The target is a NucA/NucB deoxyribonuclease domain-containing protein from Actinomycetes.

Target sequence: MPVHTIDRARFPDVASNFDNAIANGNSPIVNRLTGRANIRSNRNAAQAGLPRPDSLGTDVNGGLLSWEEYPFASTAQGGAGATTRLINRTQNTTHGRDSLWPFLRDNGVNNGDPYYVR

Starting nanobody, numbered sequentially: EVQLVESGGGLVQAGGSLGLSCSASGLTSPPLYMGWYRQAPGKQREFVARISIGGSTKYADTVKGRFTISRDNAKNTVYLQMNSLKPEDTAVYYCSSISVNGFQYWGQGTLVTVSS

Structure prediction before any mutation:
């Protein structure tokens, strides 16, 4: 089973939300979910009732905010029941683009395949 | 440690009313938002209502006109007044808050049963 390690030096708020999610009973074992519509459905369910990040201001450095989710919206375990935290938007998008997606590609994690998060 | 504790749940007849409250403790400042979600057996948790620190409200369409959310910022407490209750309102009601650190916190839930 491939292991995705969250780089805590680069992605401290993603890591903190993961730690909170584990403490809340979310699983560190997840299954990849592909398809933009499936991922959007998970994101909408996880963020149901949450205010838009734009209405919550910026971080201390003036950076834009976004909702981070664990389990990720790109997993079968994402959606309703995911643990959410408002974090810096660039950190959130950079984790997905530069860490998670390359991990999934390089380890051949296809739709439905399991992986471990730590 | 932030803790949310709901109270006020119980059994009520259809057409009746019930008031819920939720107190937040362990906070260094009032939550940016407080709100209510509910989950009926076998269903996905759904949004009911939220209120901002400034008093701005939002309701799910299924409860508009029947439910009223309010908050007391000094007590870090949110209230949900539920009127004209229907059997389909039967659920575990969860309090939620969004703190200044951006984390969404949850209570343990209080059961509301509406009998016909």
């Amino acid at each position: 089973m491939p292991v995705h390690t969250i780089d805590r030096a680069r992605f401290p708020d993603v890591a903190s939300n993961f730690d909170n999610a584990i403490a809340n009973g979310n699983s560190p074992i997840v299954n990849r979910l592909t398809g933009r519509a499936n991922i959007r459905s998970n994101r909408n369910a996880a963020q149901a009732g949450l205010p838009r990040p734009d209405s919550l201001g910026t971080d201390v450095n003036g950076g834009l905010l976004s909702w981070e989710e664990y389990p990720f919206a790109s997993t079968a375990q994402g959606g309703a029941g995911a643990t959410t935290r408002l974090i810096n938007r660039t950190q959130n998008t950079t984790h997905g683009r530069d860490s998670l997606w390359p991990f999934l590609r390089d380890n051949g994690v296809n739709n439905g395949d399991p992986y471990y998060v730590r | 440690e932030v803790q949310l504790v709901e109270s006020g749940g119980g059994l009520v007849q259809a057409g009746g009313s019930l008031g819920l409250s939720c107190s937040a403790s362990g906070l260094t400042s009032p939550p940016l938002y407080m709100g209510w979600y509910r989950q009926a057996p076998g269903k996905q948790r759904e949004f009911v209502a939220r209120i901002s620190i400034g008093g701005s409200t939002k309701y799910a369409d299924t409860v508009k006109g029947r439910f009223t959310i309010s908050r007391d910022n000094a007590k870090n407490t949110v209230y949900l007044q539920m009127n004209s209750l229907k059997p389909e309102d039967t659920a575990v009601y969860y309090c939620s808050s969004i703190s200044v650190n951006g984390f969404q916190y949850w209570g343990q839930g209080t059961l509301v049963t509406v009998s016909s």

Nothing here was measured in the lab; the structures and binding effects are all computational predictions.

The first mutant carries Y33F in the binder's CDR1, and is predicted to bind no differently from the starting design. The edit removes only a hydroxyl and keeps the aromatic ring. Neither version settles into a reliable position on the target, so there are no contacts to compare, and the starting design remains the current lead.

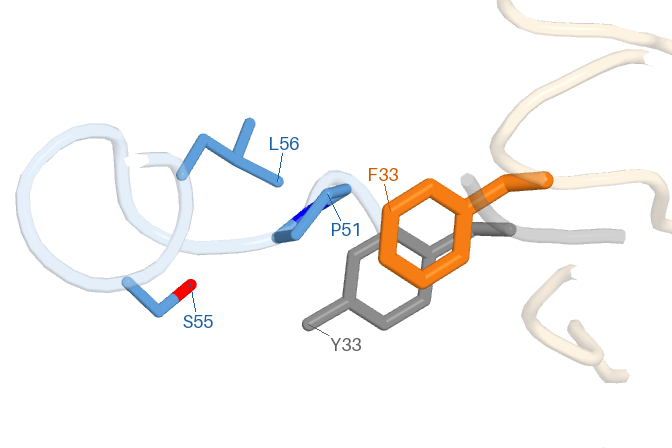
Y33F near target Pro51, Ser55 and Leu56, with the old side chain in gray, the new one in orange and target residues in blue. Dashes in these pictures mark polar contacts in a single prediction; the text goes by what most predictions agree on, which may be fewer bonds.

With L32F/Q104E, the binder's predicted hold on the target loosens. The pair puts a ring into CDR1 and a negative charge into CDR3. The placement is uncertain both before and after, so contacts can't explain the decline. Both edits are dropped.

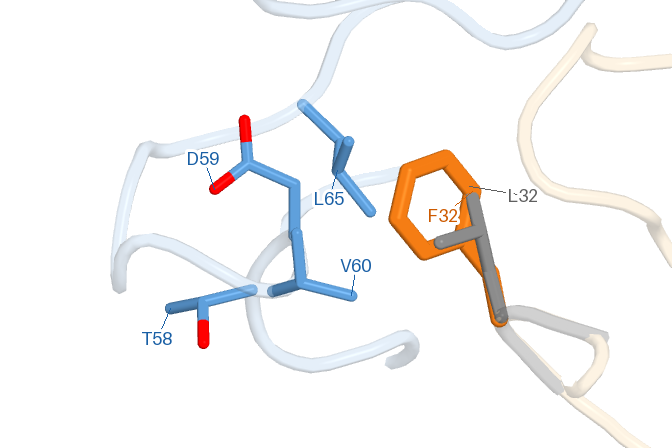
L32F near target Thr58, Asp59, Val60 and Leu65, with the old binder laid onto the new pose.

I98L/F103Q, both in CDR3: a far better binder by prediction, and the first with a well-defined pose. Binder Leu98 rests against target Pro51 and Trp67. Binder Gln103 hydrogen bonds to target Asn17, Asn20 and Arg85 and to the backbone of Thr84, while also lying against Asn20 and Arg85.

A glutamine amide can both donate and accept hydrogen bonds, which plausibly suits this polar patch better than a phenylalanine ring. Leucine branches further from the backbone than isoleucine and may fit the nonpolar patch more easily. The edits arrive together, so they share the credit, and this mutant becomes the current lead.

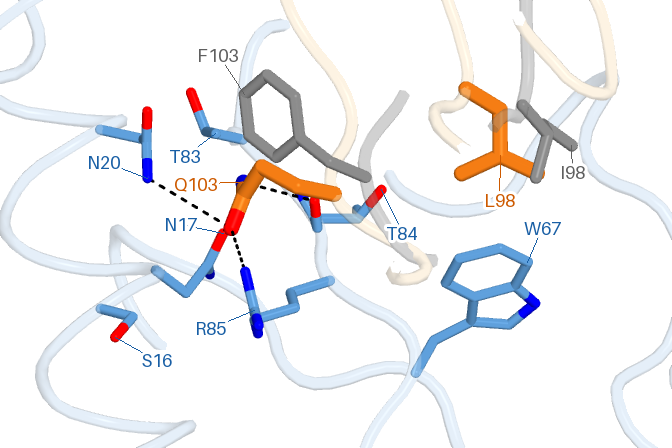
I98L/F103Q with target Asn17, Asn20, Trp67, Thr84 and Arg85.

Y33Q/Y105R makes the nanobody bind much worse in the prediction. In the current lead, binder Tyr33 lies against target Pro51, and binder Tyr105 in CDR3 just grazes target Asn20. The mutant has no dependable pose. A polar amide may be a poor partner for the proline ring, but the new charge at 105 could also be responsible.

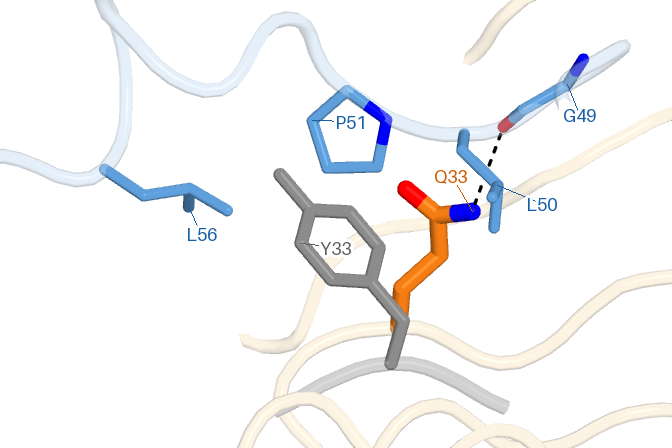
Y33Q with target Gly49, Leu50, Pro51 and Leu56.

Once G102V/Q103S is present, the modelled grip weakens sharply. Binder Gly102 normally forms a backbone-to-backbone hydrogen bond with Leu86, on a target strand, but the mutant can't be placed with confidence. Serine is probably too short to span Gln103's partners, and valine may hinder the backbone pairing next door.

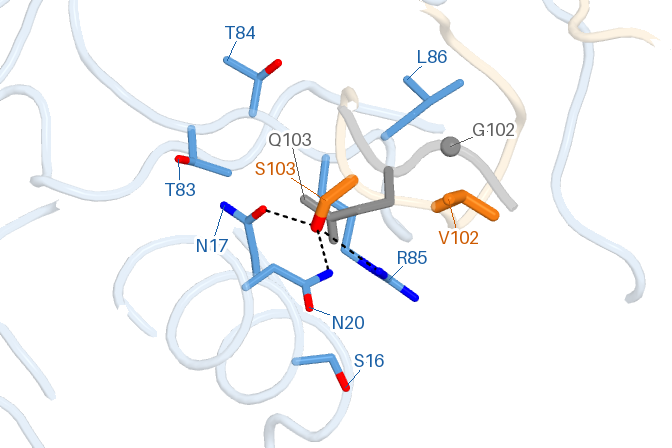
G102V/Q103S with target Asn17, Asn20, Thr84, Arg85 and Leu86.

G102A/Y105V: a much worse predicted binder, again without a settled pose. Gln103 is kept this time, so it is not enough by itself. The added methyl could disturb the binder's pairing with target Leu86, or Tyr105 could matter more than its light touch on target Asn20 suggests.

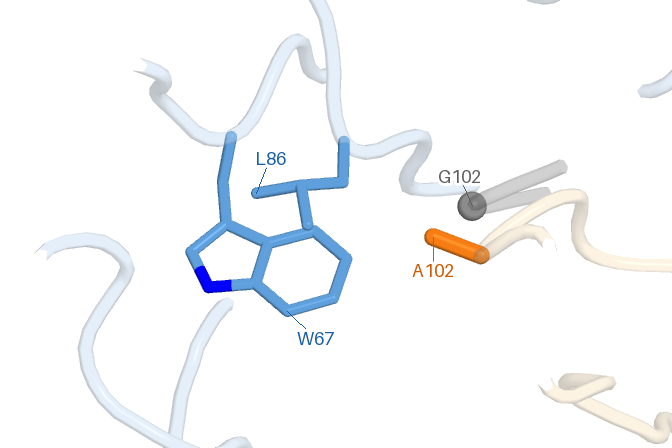
G102A with target Trp67 and Leu86.

The CDR3 pair N101W/Q104S is predicted to make binding far worse. Binder Asn101 only brushes target Arg85 and Leu86. Binder Gln104, however, is closely tied to target Thr84, through backbone pairing, further hydrogen bonds to its backbone and side chain, and packing. No clear pose survives the edits. Serine may lack the reach for those contacts, though the bulky tryptophan is also a suspect.

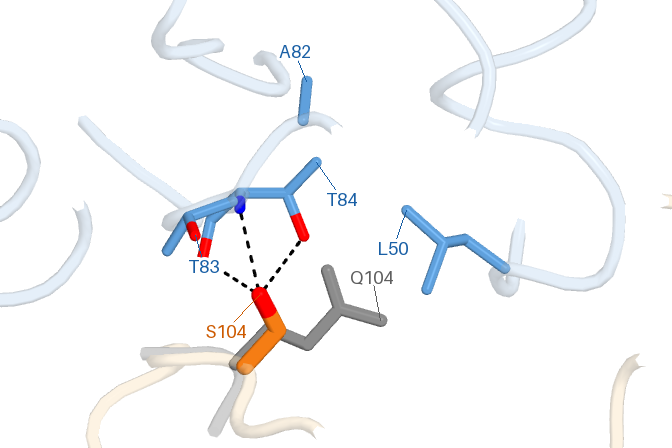
Q104S with target Leu50, Ala82, Thr83 and Thr84.

With R50F/Q104L in place, the computed hold loosens greatly. In the current lead, binder Arg50 in CDR2 hydrogen bonds to the backbone of target Gly49 and Leu50 and lies against Gly49 and Pro51. Arginine is a good donor for exposed loop carbonyls, which phenylalanine can't satisfy. Leucine likewise gives up Gln104's side-chain hydrogen bonding. Either loss could explain why the pose becomes uncertain.

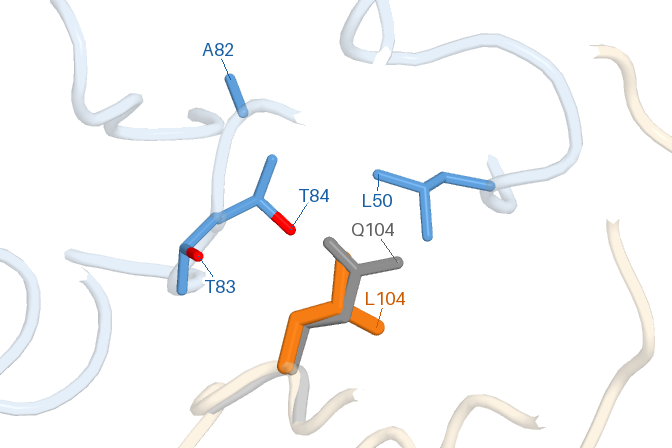
Q104L with target Leu50, Ala82, Thr83 and Thr84, the mutant laid onto the earlier design's pose.

R50W/Y105L: a far worse binder in the model, with no trustworthy placement. Tryptophan has one donor on a rigid ring, probably a poor substitute for arginine's flexible reach toward the target's Gly49 and Leu50. The binder also loses Tyr105, so the blame can't be assigned to one position.

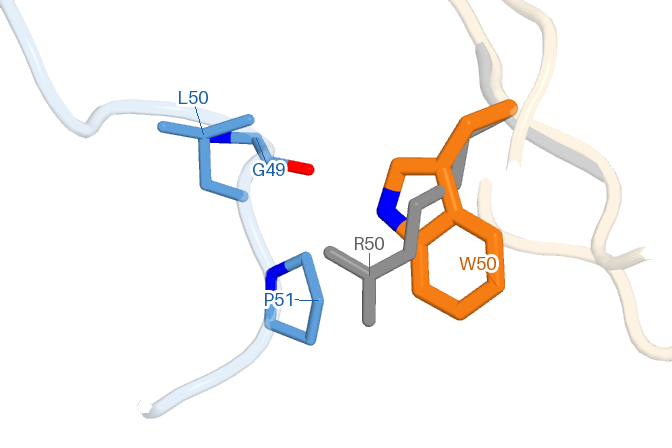
R50W with target Gly49, Leu50 and Pro51, the mutant laid onto the earlier design's pose.

N101E alone makes the nanobody a better predicted binder. Like the asparagine before it, binder Glu101 makes only glancing contact with target Arg85 and Leu86, so the contacts don't account for the gain. A negative charge near Arg85 could help through longer-range attraction, although no salt bridge appears. The edit joins I98L/F103Q in the current lead.

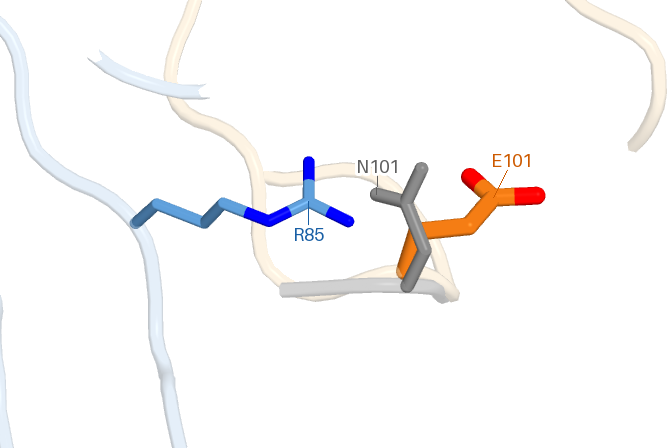
N101E beside target Arg85.

Given L98G/E101K, the predicted hold slackens badly. Glycine removes the binder side chain that sits against target Pro51 and Trp67, and lysine reverses the charge near target Arg85. Lost packing and repulsion are both plausible reasons why this mutant finds no convincing pose.

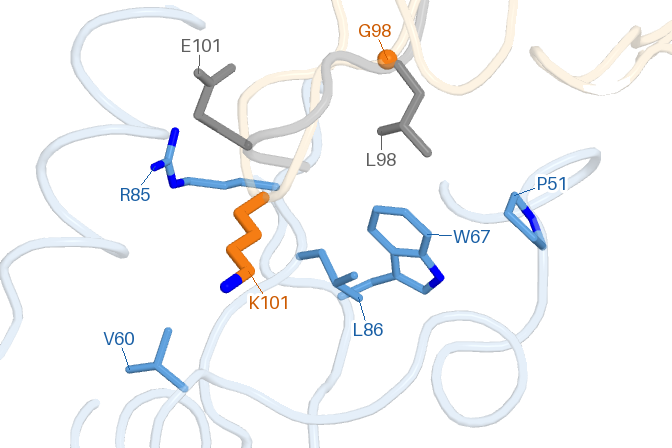
L98G/E101K with target Pro51, Trp67, Arg85 and Leu86, the mutant laid onto the earlier design's pose.

L98I/Q103F: a much worse binder, computationally. This restores the two starting residues while keeping Glu101, and the pose is uncertain once more. Glu101 therefore can't stand in for binder Leu98's packing and Gln103's hydrogen bonds together, though this still doesn't separate those two.

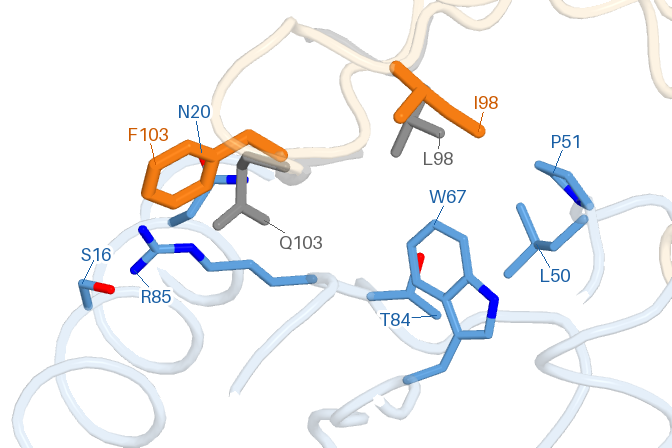
L98I/Q103F with target Asn20, Pro51, Trp67, Thr84 and Arg85.

L98W/G102Y leaves the nanobody's predicted binding about the same. Binder Trp98 keeps the contact with target Trp67, trades Pro51 for Leu50, and adds a hydrogen bond to Thr84. Binder Tyr102 preserves the backbone pairing with target Leu86 and lays its ring against Leu56, Trp67 and Leu86.

Elsewhere, binder Lys58 now touches target Gly49 and binder Gln104 touches target Thr83, while binder Arg50 loses its hydrogen bond to target Leu50 and its contact with Pro51. Gains and losses may cancel. The current lead stays, but position 102 evidently can hold a large residue, at least alongside Trp98.

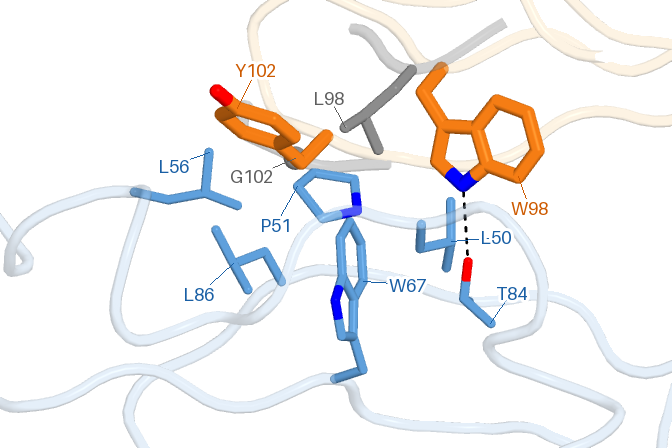
L98W/G102Y with target Leu50, Pro51, Leu56, Trp67, Thr84 and Leu86.

With G102I as the only edit, the expected hold on the target drops steeply. The pose that paired this binder position with target Leu86 is no longer reliable. Size alone is an unlikely cause, since tyrosine was accommodated. Isoleucine and valine both branch close to the backbone, which may be awkward here, but that wouldn't explain the alanine mutant. Perhaps any side chain here carries a cost that tyrosine, with Trp98, repays through packing.

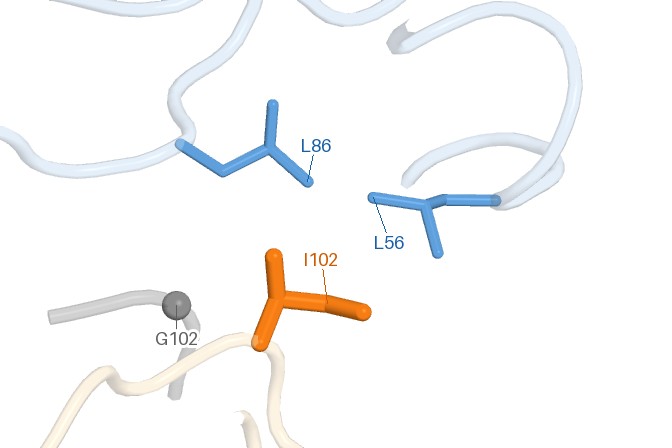
G102I with target Leu56 and Leu86.

Q103N/Q104T: a far worse predicted binder, though it keeps a defined pose. Binder Asn103, one methylene shorter than glutamine, still hydrogen bonds to target Asn20 and Arg85. It loses the packing against them and the bonds to Asn17 and the Thr84 backbone. Binder Thr104 still hydrogen bonds to target Thr84 and packs against it and now Trp67, but the backbone-to-backbone pairing is gone.

Binder Tyr37 also gains packing on target Ala48, and binder Arg50 loses its bond to target Leu50. The likely lesson is that polarity isn't sufficient at 103 and 104, and that reach and backbone alignment matter too.

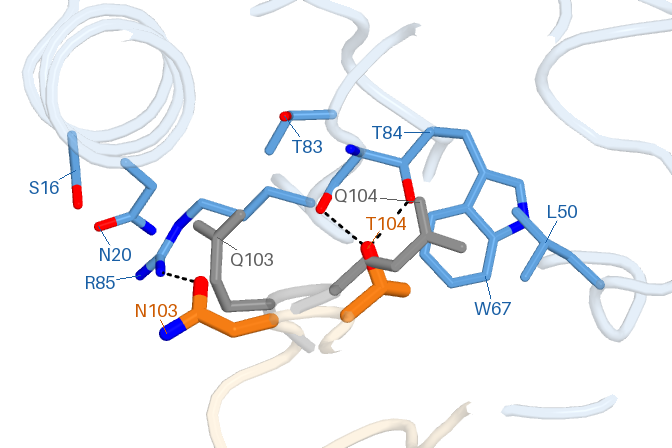
Q103N/Q104T with target Asn20, Trp67, Thr84 and Arg85.

Y33L/V100S makes the nanobody bind better, according to the prediction. Binder Leu33 sits against target Pro51 just as tyrosine did, so that contact needs no aromatic ring. Binder position 100, in CDR3, has no consistent target contact as either valine or serine, and binder Arg50's hydrogen bond to target Leu50 disappears. None of this explains the gain, and neither edit is tested alone. Both are carried forward.

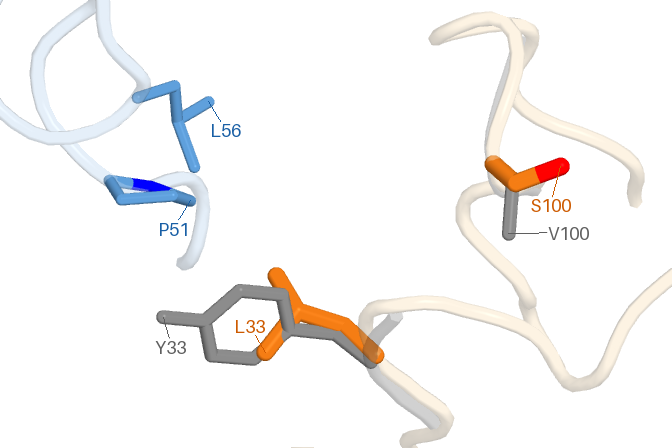
Y33L/V100S with target Pro51 and Leu56.

That mutant is the best overall. It carries Y33L/I98L/V100S/N101E/F103Q, has a confidently modelled interface, and is predicted to bind far better than the starting design.

Final sequence: EVQLVESGGGLVQAGGSLGLSCSASGLTSPPLLMGWYRQAPGKQREFVARISIGGSTKYADTVKGRFTISRDNAKNTVYLQMNSLKPEDTAVYYCSSLSSEGQQYWGQGTLVTVSS

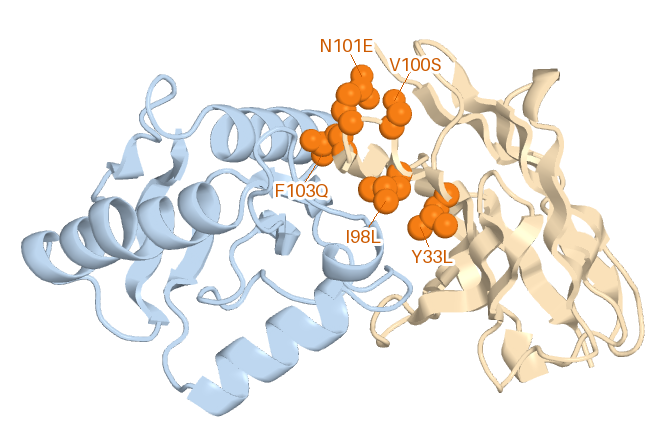
The whole final complex, with the target in pale blue, the binder in pale orange and side chains that differ from the start as orange spheres.

The predictions favor a binder whose CDR3 runs along the target strand around Thr84 to Leu86. Binder Gly102 pairs with the Leu86 backbone and Gln104 with Thr84, while Gln103 hydrogen bonds to Asn17, Arg85 and the Thr84 backbone and packs against Asn20. Long, polar side chains look best at 103 and 104, with glutamate just ahead at 101.

The target's nonpolar patch favors hydrophobic partners, with binder Leu98 on Trp67 and Leu33 on Pro51. Binder Arg50 supplies a donor for the target's Gly49 backbone. The framework completes the interface: binder Tyr37 and Trp106 hydrogen bond to the backbones of target Ala48 and Ala82, and binder Gln44, Arg45, Phe47 and Trp106 rest on target Ala80, Gly81, Gly49 and Asn24, respectively. These framework positions were never varied.

The clearest edit to avoid is isoleucine at binder position 102. The predictions also disfavor shorter or hydrophobic residues at 103 and 104, aromatics at 50, glutamine at 33, glycine at 98, lysine or tryptophan at 101, alanine or valine at 102, and replacing Tyr105, though each of those warnings rests on paired edits.